User: How can a small helical protein cover a site where greasy and aromatic side chains lie among charged ones? The target is the ribosomal silencing factor RsfS from a Chloroflexota bacterium.

Target: MSTNSELNNSDLLLNANIDIAHNAVDILADRQVSDIVLLDLTELSAFADYFVIGTVDNIRQARAVIDSIQKNLQINGTRIRPEGDPESGWVLMDTQDGLIIHLFSLDTRYHYDLEGLWSHGKEIVRVQ

Starting minibinder: MDELRALQERWLEAIRAGDDEAANEVALEQLAVAKRLKEEYAAAGLLEEFVREFKEVARELRGQMLRELREAGRRKMERDRRQQ

The predicted pose of the binder on its target:
Amino acid sequence: MSTNSELNNSDLLLNANIDIAHNAVDILADRQVSDIVLLDLTELSAFADYFVIGTVDNIRQARAVIDSIQKNLQINGTRIRPEGDPESGWVLMDTQDGLIIHLFSLDTRYHYDLEGLWSHGKEIVRVQ
Amino acid sequence: MDELRALQERWLEAIRAGDDEAANEVALEQLAVAKRLKEEYAAAGLLEEFVREFKEVARELRGQMLRELREAGRRKMERDRRQQ
């Protein structure tokens, strides 16, 4: 007898895999990114399922994190290109599958308050 | 997919006005429309086509969203700096 699950659970618009989001958190933590947050946006936005947000201390660290994500995150053949300028204090990496990784300098993170805009999102993980 | 783009213009206007509550209401409306479209494509046997088309539209609209949030944040930082 096959399982009859309601297909609402498979109804993610972008087909994001939460295990990949957790892997991104681990990669950031291994690179000593601070204040890492994983937000669930699946009930708030059609265009993103998960945000991973973290704070980097400098451009060198940001580039190392970008390289680690590109090398180690298991994405189905999609090449992740960073967007934004590390000198501006906000770089993002869009996996095209619903997961977006945000690297902020501390000052930029405080002022942009991206987490405040999606404050109704479910915080799945926080790693200091 | 044109309905999602039209709603996106309302979202961008709300962010420019600093009206986060209005922006969130539009985002929920976009979510409902996207789910309805997915159901319509699935009923027509076109779910793979939905996935491909929606990813392209989502990338386009997500880029607009993120760019607008960057501009709004820069304006906020500039305003705060002047009040120092």

Expert: It has to bury nonpolar surface while leaving polar groups access to water or a partner. All structures and binding changes here are computed, with no measurement to confirm them.

User: What does p.Asp20Lys/p.Arg70Leu do to the binder?

Expert: Asp20 starts against target Leu117, while Arg70 lies on target Trp90 and hydrogen-bonds to its backbone and to Tyr112. Computed binding goes up, making this the running best. Lys20 still meets Leu117, and Leu70 covers target Glu83, Gly84, Trp90 and Leu92. Leucine plausibly suits that partly greasy patch, though either edit could be responsible.

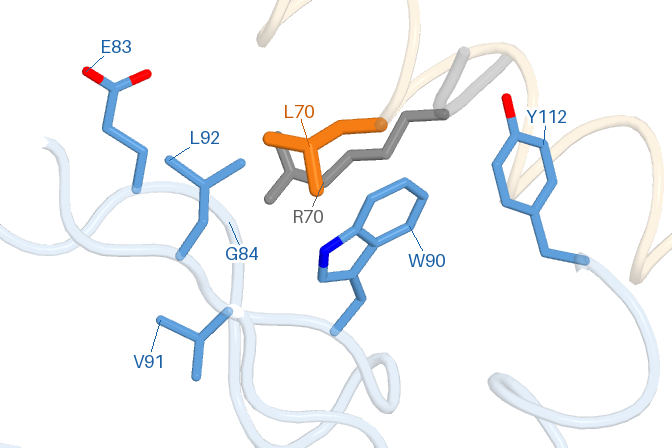
The edit p.Arg70Leu, old side chain gray and new orange, with target Glu83, Gly84, Trp90 and Leu92 in blue. Each close-up shows one of several predicted models, with close polar atoms joined by dashes; the text counts only contacts that most of the models share.

User: And adding p.Asn24Ser/p.Lys35Gln?

Expert: Asn24 grazes target Leu117 and Trp118, and Lys35 rests on target Leu13. The pair is expected to help and is carried forward. Both new residues only skim the target, but binder Lys20 and Leu69 gain contact with target Tyr112, so the benefit may be indirect.

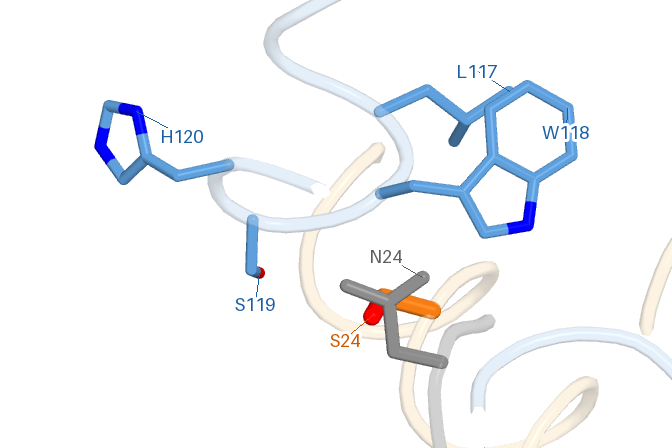
The edit p.Asn24Ser near target Leu117, Trp118 and Ser119.

User: What about p.Ala72Trp?

Expert: Ala72 sits against target Tyr112. The modelled interaction gets much weaker. Tryptophan hardly touches that tyrosine, and binder Lys20 stops leaning on it, suggesting too little room for a bulky ring.

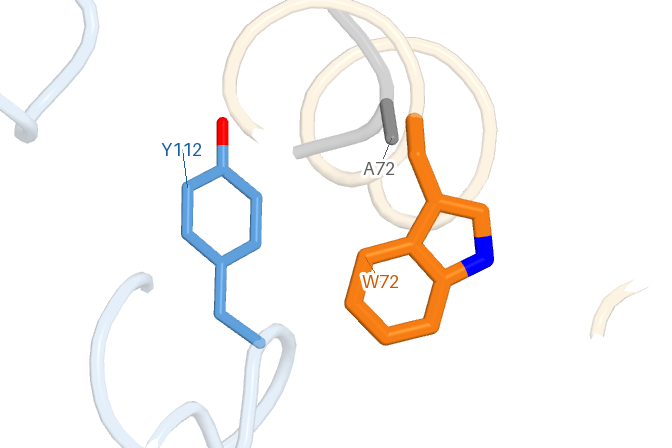
The edit p.Ala72Trp beside target Tyr112.

User: How does p.Leu70Ala fare?

Expert: Leu70 spans target Glu83, Gly84, Trp90 and Leu92. Computed binding goes down sharply. Alanine reaches only Trp90 and the binder shifts position, probably because a methyl group cannot fill the patch.

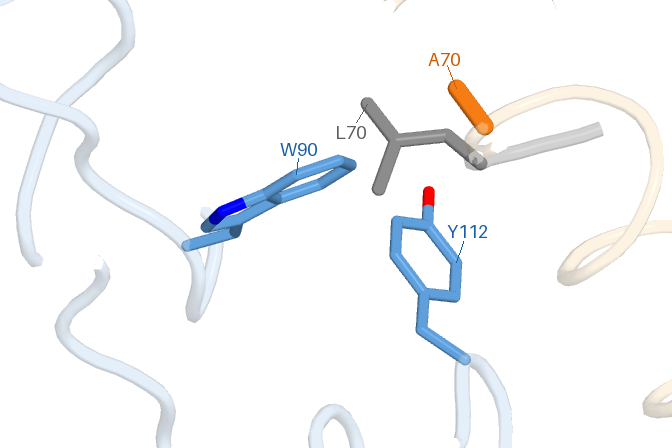
The edit p.Leu70Ala near target Trp90 and Tyr112, with the old binder overlaid on the new pose.

User: And p.Leu31Val?

Expert: Leu31 lies along the target loop from Glu43 to Ala46. The edit is predicted to be neutral and is not kept. Valine touches the same residues, so a smaller aliphatic group apparently suffices.

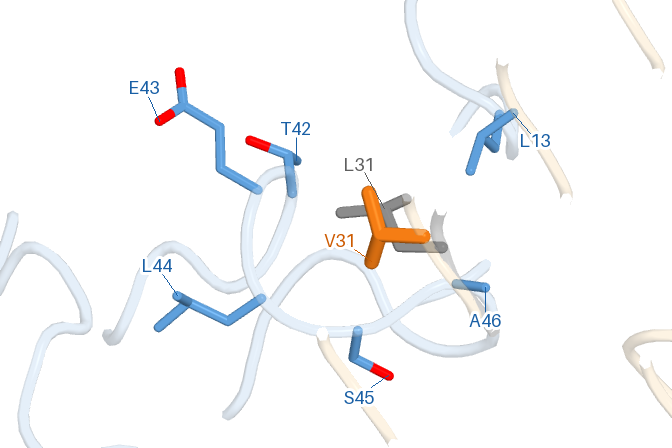
The edit p.Leu31Val along target Glu43 to Ala46.

User: What happens with p.Leu69Phe?

Expert: Leu69 nestles among target Trp90, Tyr112, Leu114 and Leu117. This is expected to reduce affinity greatly. Phenylalanine trades Leu114 for target Trp118, while binder Lys20 and Lys76 lose their packing against Tyr112. The rigid ring may displace its neighbors.

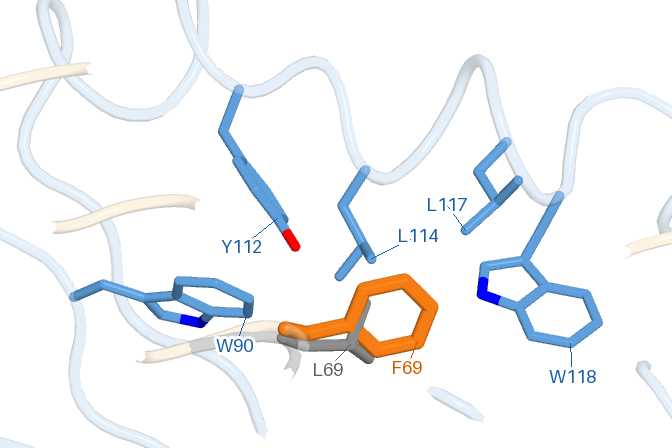
The edit p.Leu69Phe among target Trp90, Tyr112, Leu114, Leu117 and Trp118.

User: What of p.Ser24Trp?

Expert: Ser24 just brushes target Leu117 and Ser119. The edit is expected to hurt. Tryptophan reaches target Leu44 and His120, but binder Lys20 and Leu69 no longer rest on target Tyr112. The new contacts seem to cost more than they return.

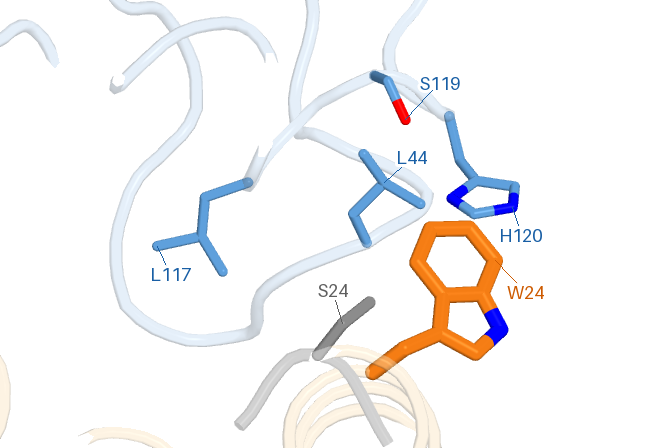
The edit p.Ser24Trp near target Leu44, Leu117, Ser119 and His120.

User: And p.Asp80Glu?

Expert: Asp80 touches and hydrogen-bonds to target His111. Computed binding is about unchanged, so aspartate stays. Glutamate keeps the contact without the hydrogen bond, which suggests that bond is worth little.

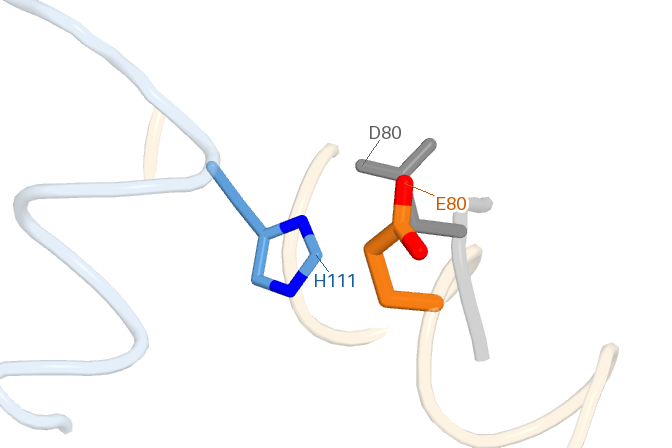
The edit p.Asp80Glu beside target His111.

User: How about p.Gln35Glu/p.Arg67Lys?

Expert: Gln35 and Arg67 have only glancing contact with target Leu13 and Glu83, respectively. The pair is predicted to be neutral, and the running best stands. Glu35 settles against Leu13, while Lys67 finds no lasting partner. Both positions look peripheral.

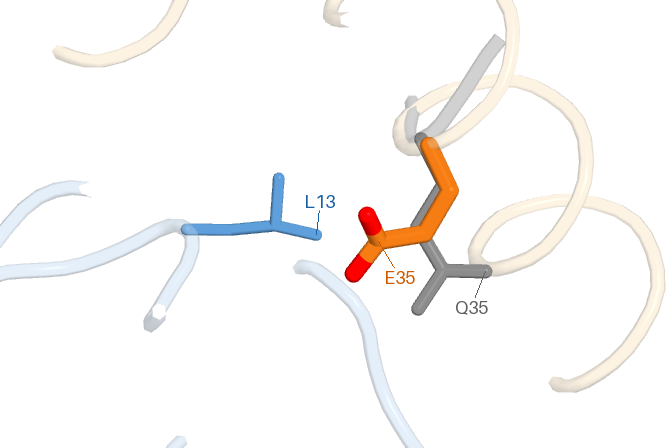
The edit p.Gln35Glu beside target Leu13.

User: What does p.Gln35Lys/p.Leu70Arg do?

Expert: Gln35 skims target Leu13, and Leu70 covers the patch around target Trp90. The modelled interaction gets weaker with these starting residues restored. Lys35 forms a salt bridge with target Glu43, but Arg70, though touching target Trp90 and Tyr112, gives up Glu83, Gly84 and Leu92. That loss is a plausible cause, although the edits are not separated.

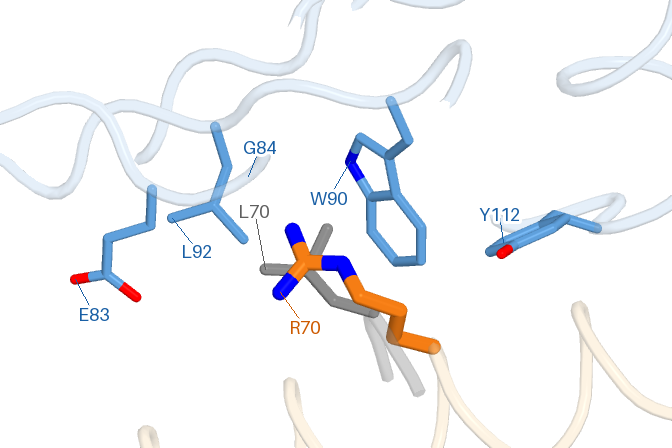
The edit p.Leu70Arg among target Glu83, Gly84, Trp90, Leu92 and Tyr112.

User: And the design with p.Leu31Ile/p.Phe50His?

Expert: Leu31 lines target Glu43 to Ala46, and Phe50 leans on target Leu13. Together the edits are predicted to be strongly deleterious. Ile31 loses Glu43, and His50 makes no stable contact. Since valine is tolerated at 31, suspicion falls on the more polar histidine, but isoleucine's shape could also matter.

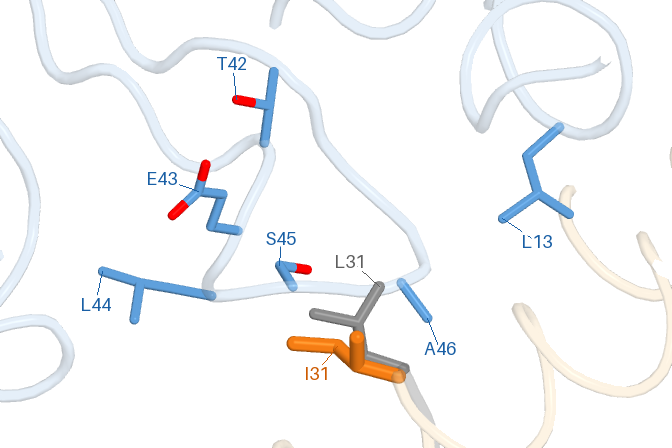
The edit p.Leu31Ile near target Leu13 and Glu43 to Ala46.

User: What about p.Ile15Leu/p.Leu28Ala?

Expert: Ile15 meets target Leu117, and Leu28 meets target Leu44. Computed binding goes down steeply. Leu15 leaves Leu117 and merely grazes target Tyr112, while Ala28 scarcely reaches Leu44. Either loss of hydrophobic contact could explain it.

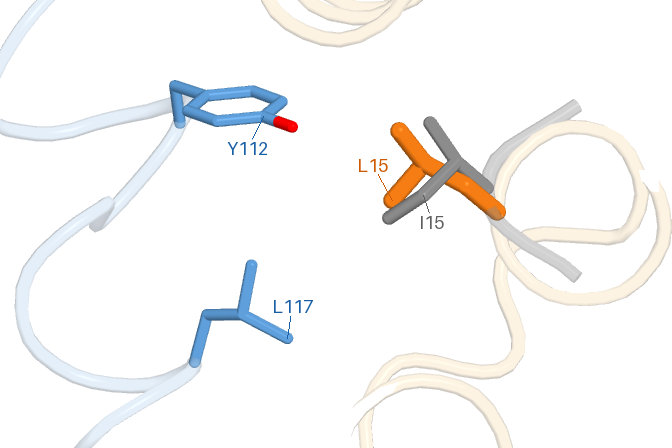
The edit p.Ile15Leu near target Tyr112 and Leu117.

User: And p.Leu28Val/p.Leu70Val?

Expert: These leucines cover target Leu44 and the Trp90 patch, respectively. The pair is expected to hurt badly. Val28 only brushes Leu44, and Val70 retains just Trp90. Valine is still greasy, so the likely problem is reach, at one or both positions.

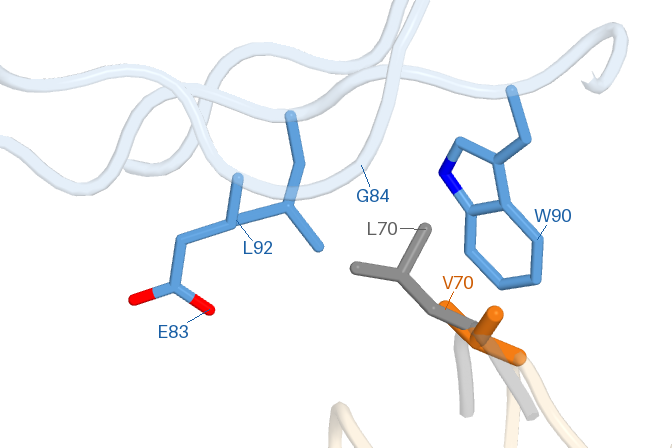
The edit p.Leu70Val among target Glu83, Gly84, Trp90 and Leu92.

User: How does p.Asp80Tyr fare?

Expert: Asp80 lies against target His111, hydrogen-bonded to it. The edit is expected to enhance affinity and joins the running best. Tyrosine rests on His111 without that bond, perhaps offering the histidine ring a broader surface than either acidic residue does.

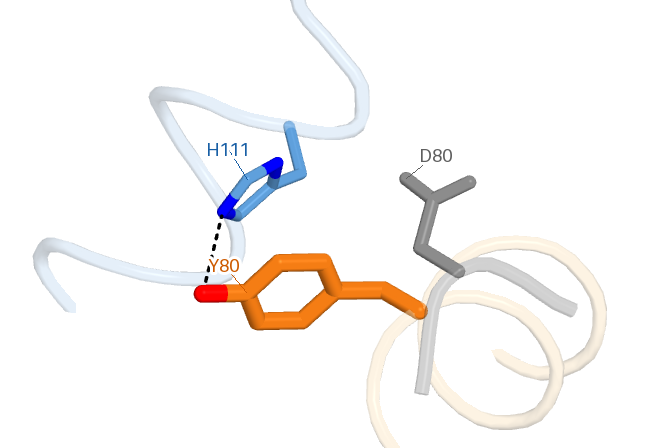
The edit p.Asp80Tyr beside target His111.

User: What of p.Phe54Tyr/p.Arg67Asn?

Expert: Phe54 contacts target Leu13, Leu14, Ala46 and Phe47, while Arg67 grazes target Glu83. Computed binding holds about level, and neither edit is kept. Asn67 has no steady partner, and Tyr54 loses Leu14 but hydrogen-bonds to the Ala46 backbone, possibly an even trade.

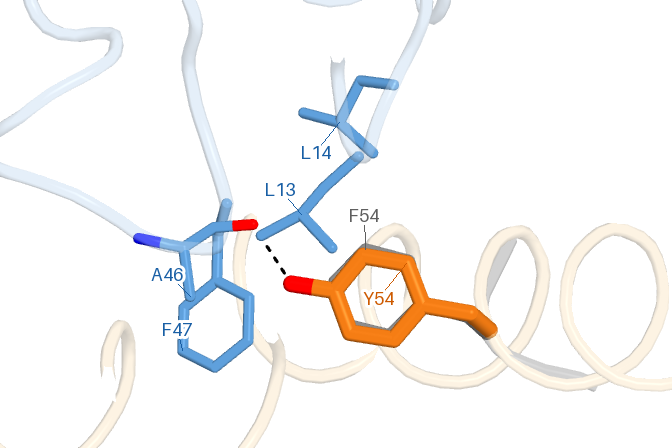
The edit p.Phe54Tyr among target Leu13, Leu14, Ala46 and Phe47.

User: What happens with p.Lys20Asp/p.Tyr80Glu?

Expert: Lys20 touches target Tyr112 and Leu117 and hydrogen-bonds to the backbone of Tyr112 and Asp113; Tyr80 meets target His111. The modelled interaction gets weaker. Asp20 keeps only Leu117, and Glu80 still touches His111. Aspartate cannot donate lysine's hydrogen bonds, but losing the tyrosine could alone account for the decline.

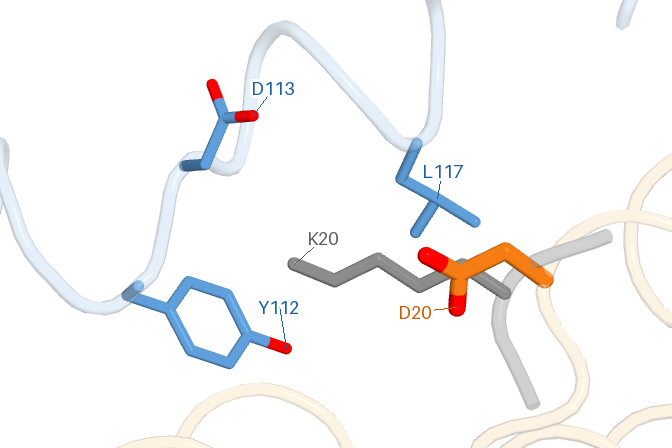
The edit p.Lys20Asp near target Tyr112, Asp113 and Leu117.

User: And p.Lys20Ala/p.Leu69Arg?

Expert: Lys20 makes those same backbone bonds, and Leu69 sits among target Trp90, Tyr112 and Leu114. The pair is predicted to be deleterious. Ala20 falls out of contact, and Arg69 meets target Trp118 instead. Lost hydrogen bonds and a charge ill suited to the nonpolar cluster may both contribute.

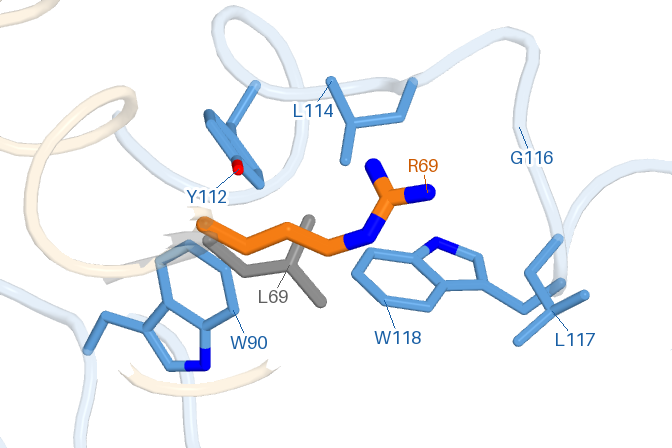
The edit p.Leu69Arg among target Trp90, Tyr112, Leu114 and Trp118.

User: Which design is best overall?

Expert: It carries p.Asp20Lys/p.Asn24Ser/p.Lys35Gln/p.Arg70Leu/p.Asp80Tyr. Its computed binding is far better than the starting design's, and its interface is predicted with confidence.

Final minibinder: MDELRALQERWLEAIRAGDKEAASEVALEQLAVAQRLKEEYAAAGLLEEFVREFKEVARELRGQMLRELLEAGRRKMERYRRQQ

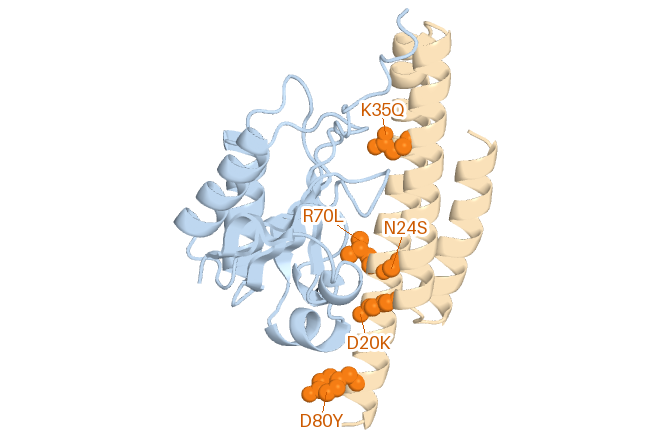
The whole final complex, target pale blue and binder pale orange, with side chains that differ from the start as orange spheres.

User: What does this target want from a binder?

Expert: The predictions favor closely fitted nonpolar side chains: leucine at binder positions 69 and 70 around target Trp90, a small alanine at 72 against target Tyr112, and tyrosine at 80 on target His111. On the less certain evidence of paired edits, they also favor keeping binder Ile15, Lys20, Leu28 and Phe50.

Binder position 31 accepts leucine or valine, and 54 appears to accept phenylalanine or tyrosine. Binder Arg62 forms a modelled salt bridge with target Asp94, though no edit tests its worth. The predictions argue against bulky rings at binder positions 24, 69 and 72, against shortening 70 and, more tentatively, against shortening 28 or placing arginine at 69 or 70.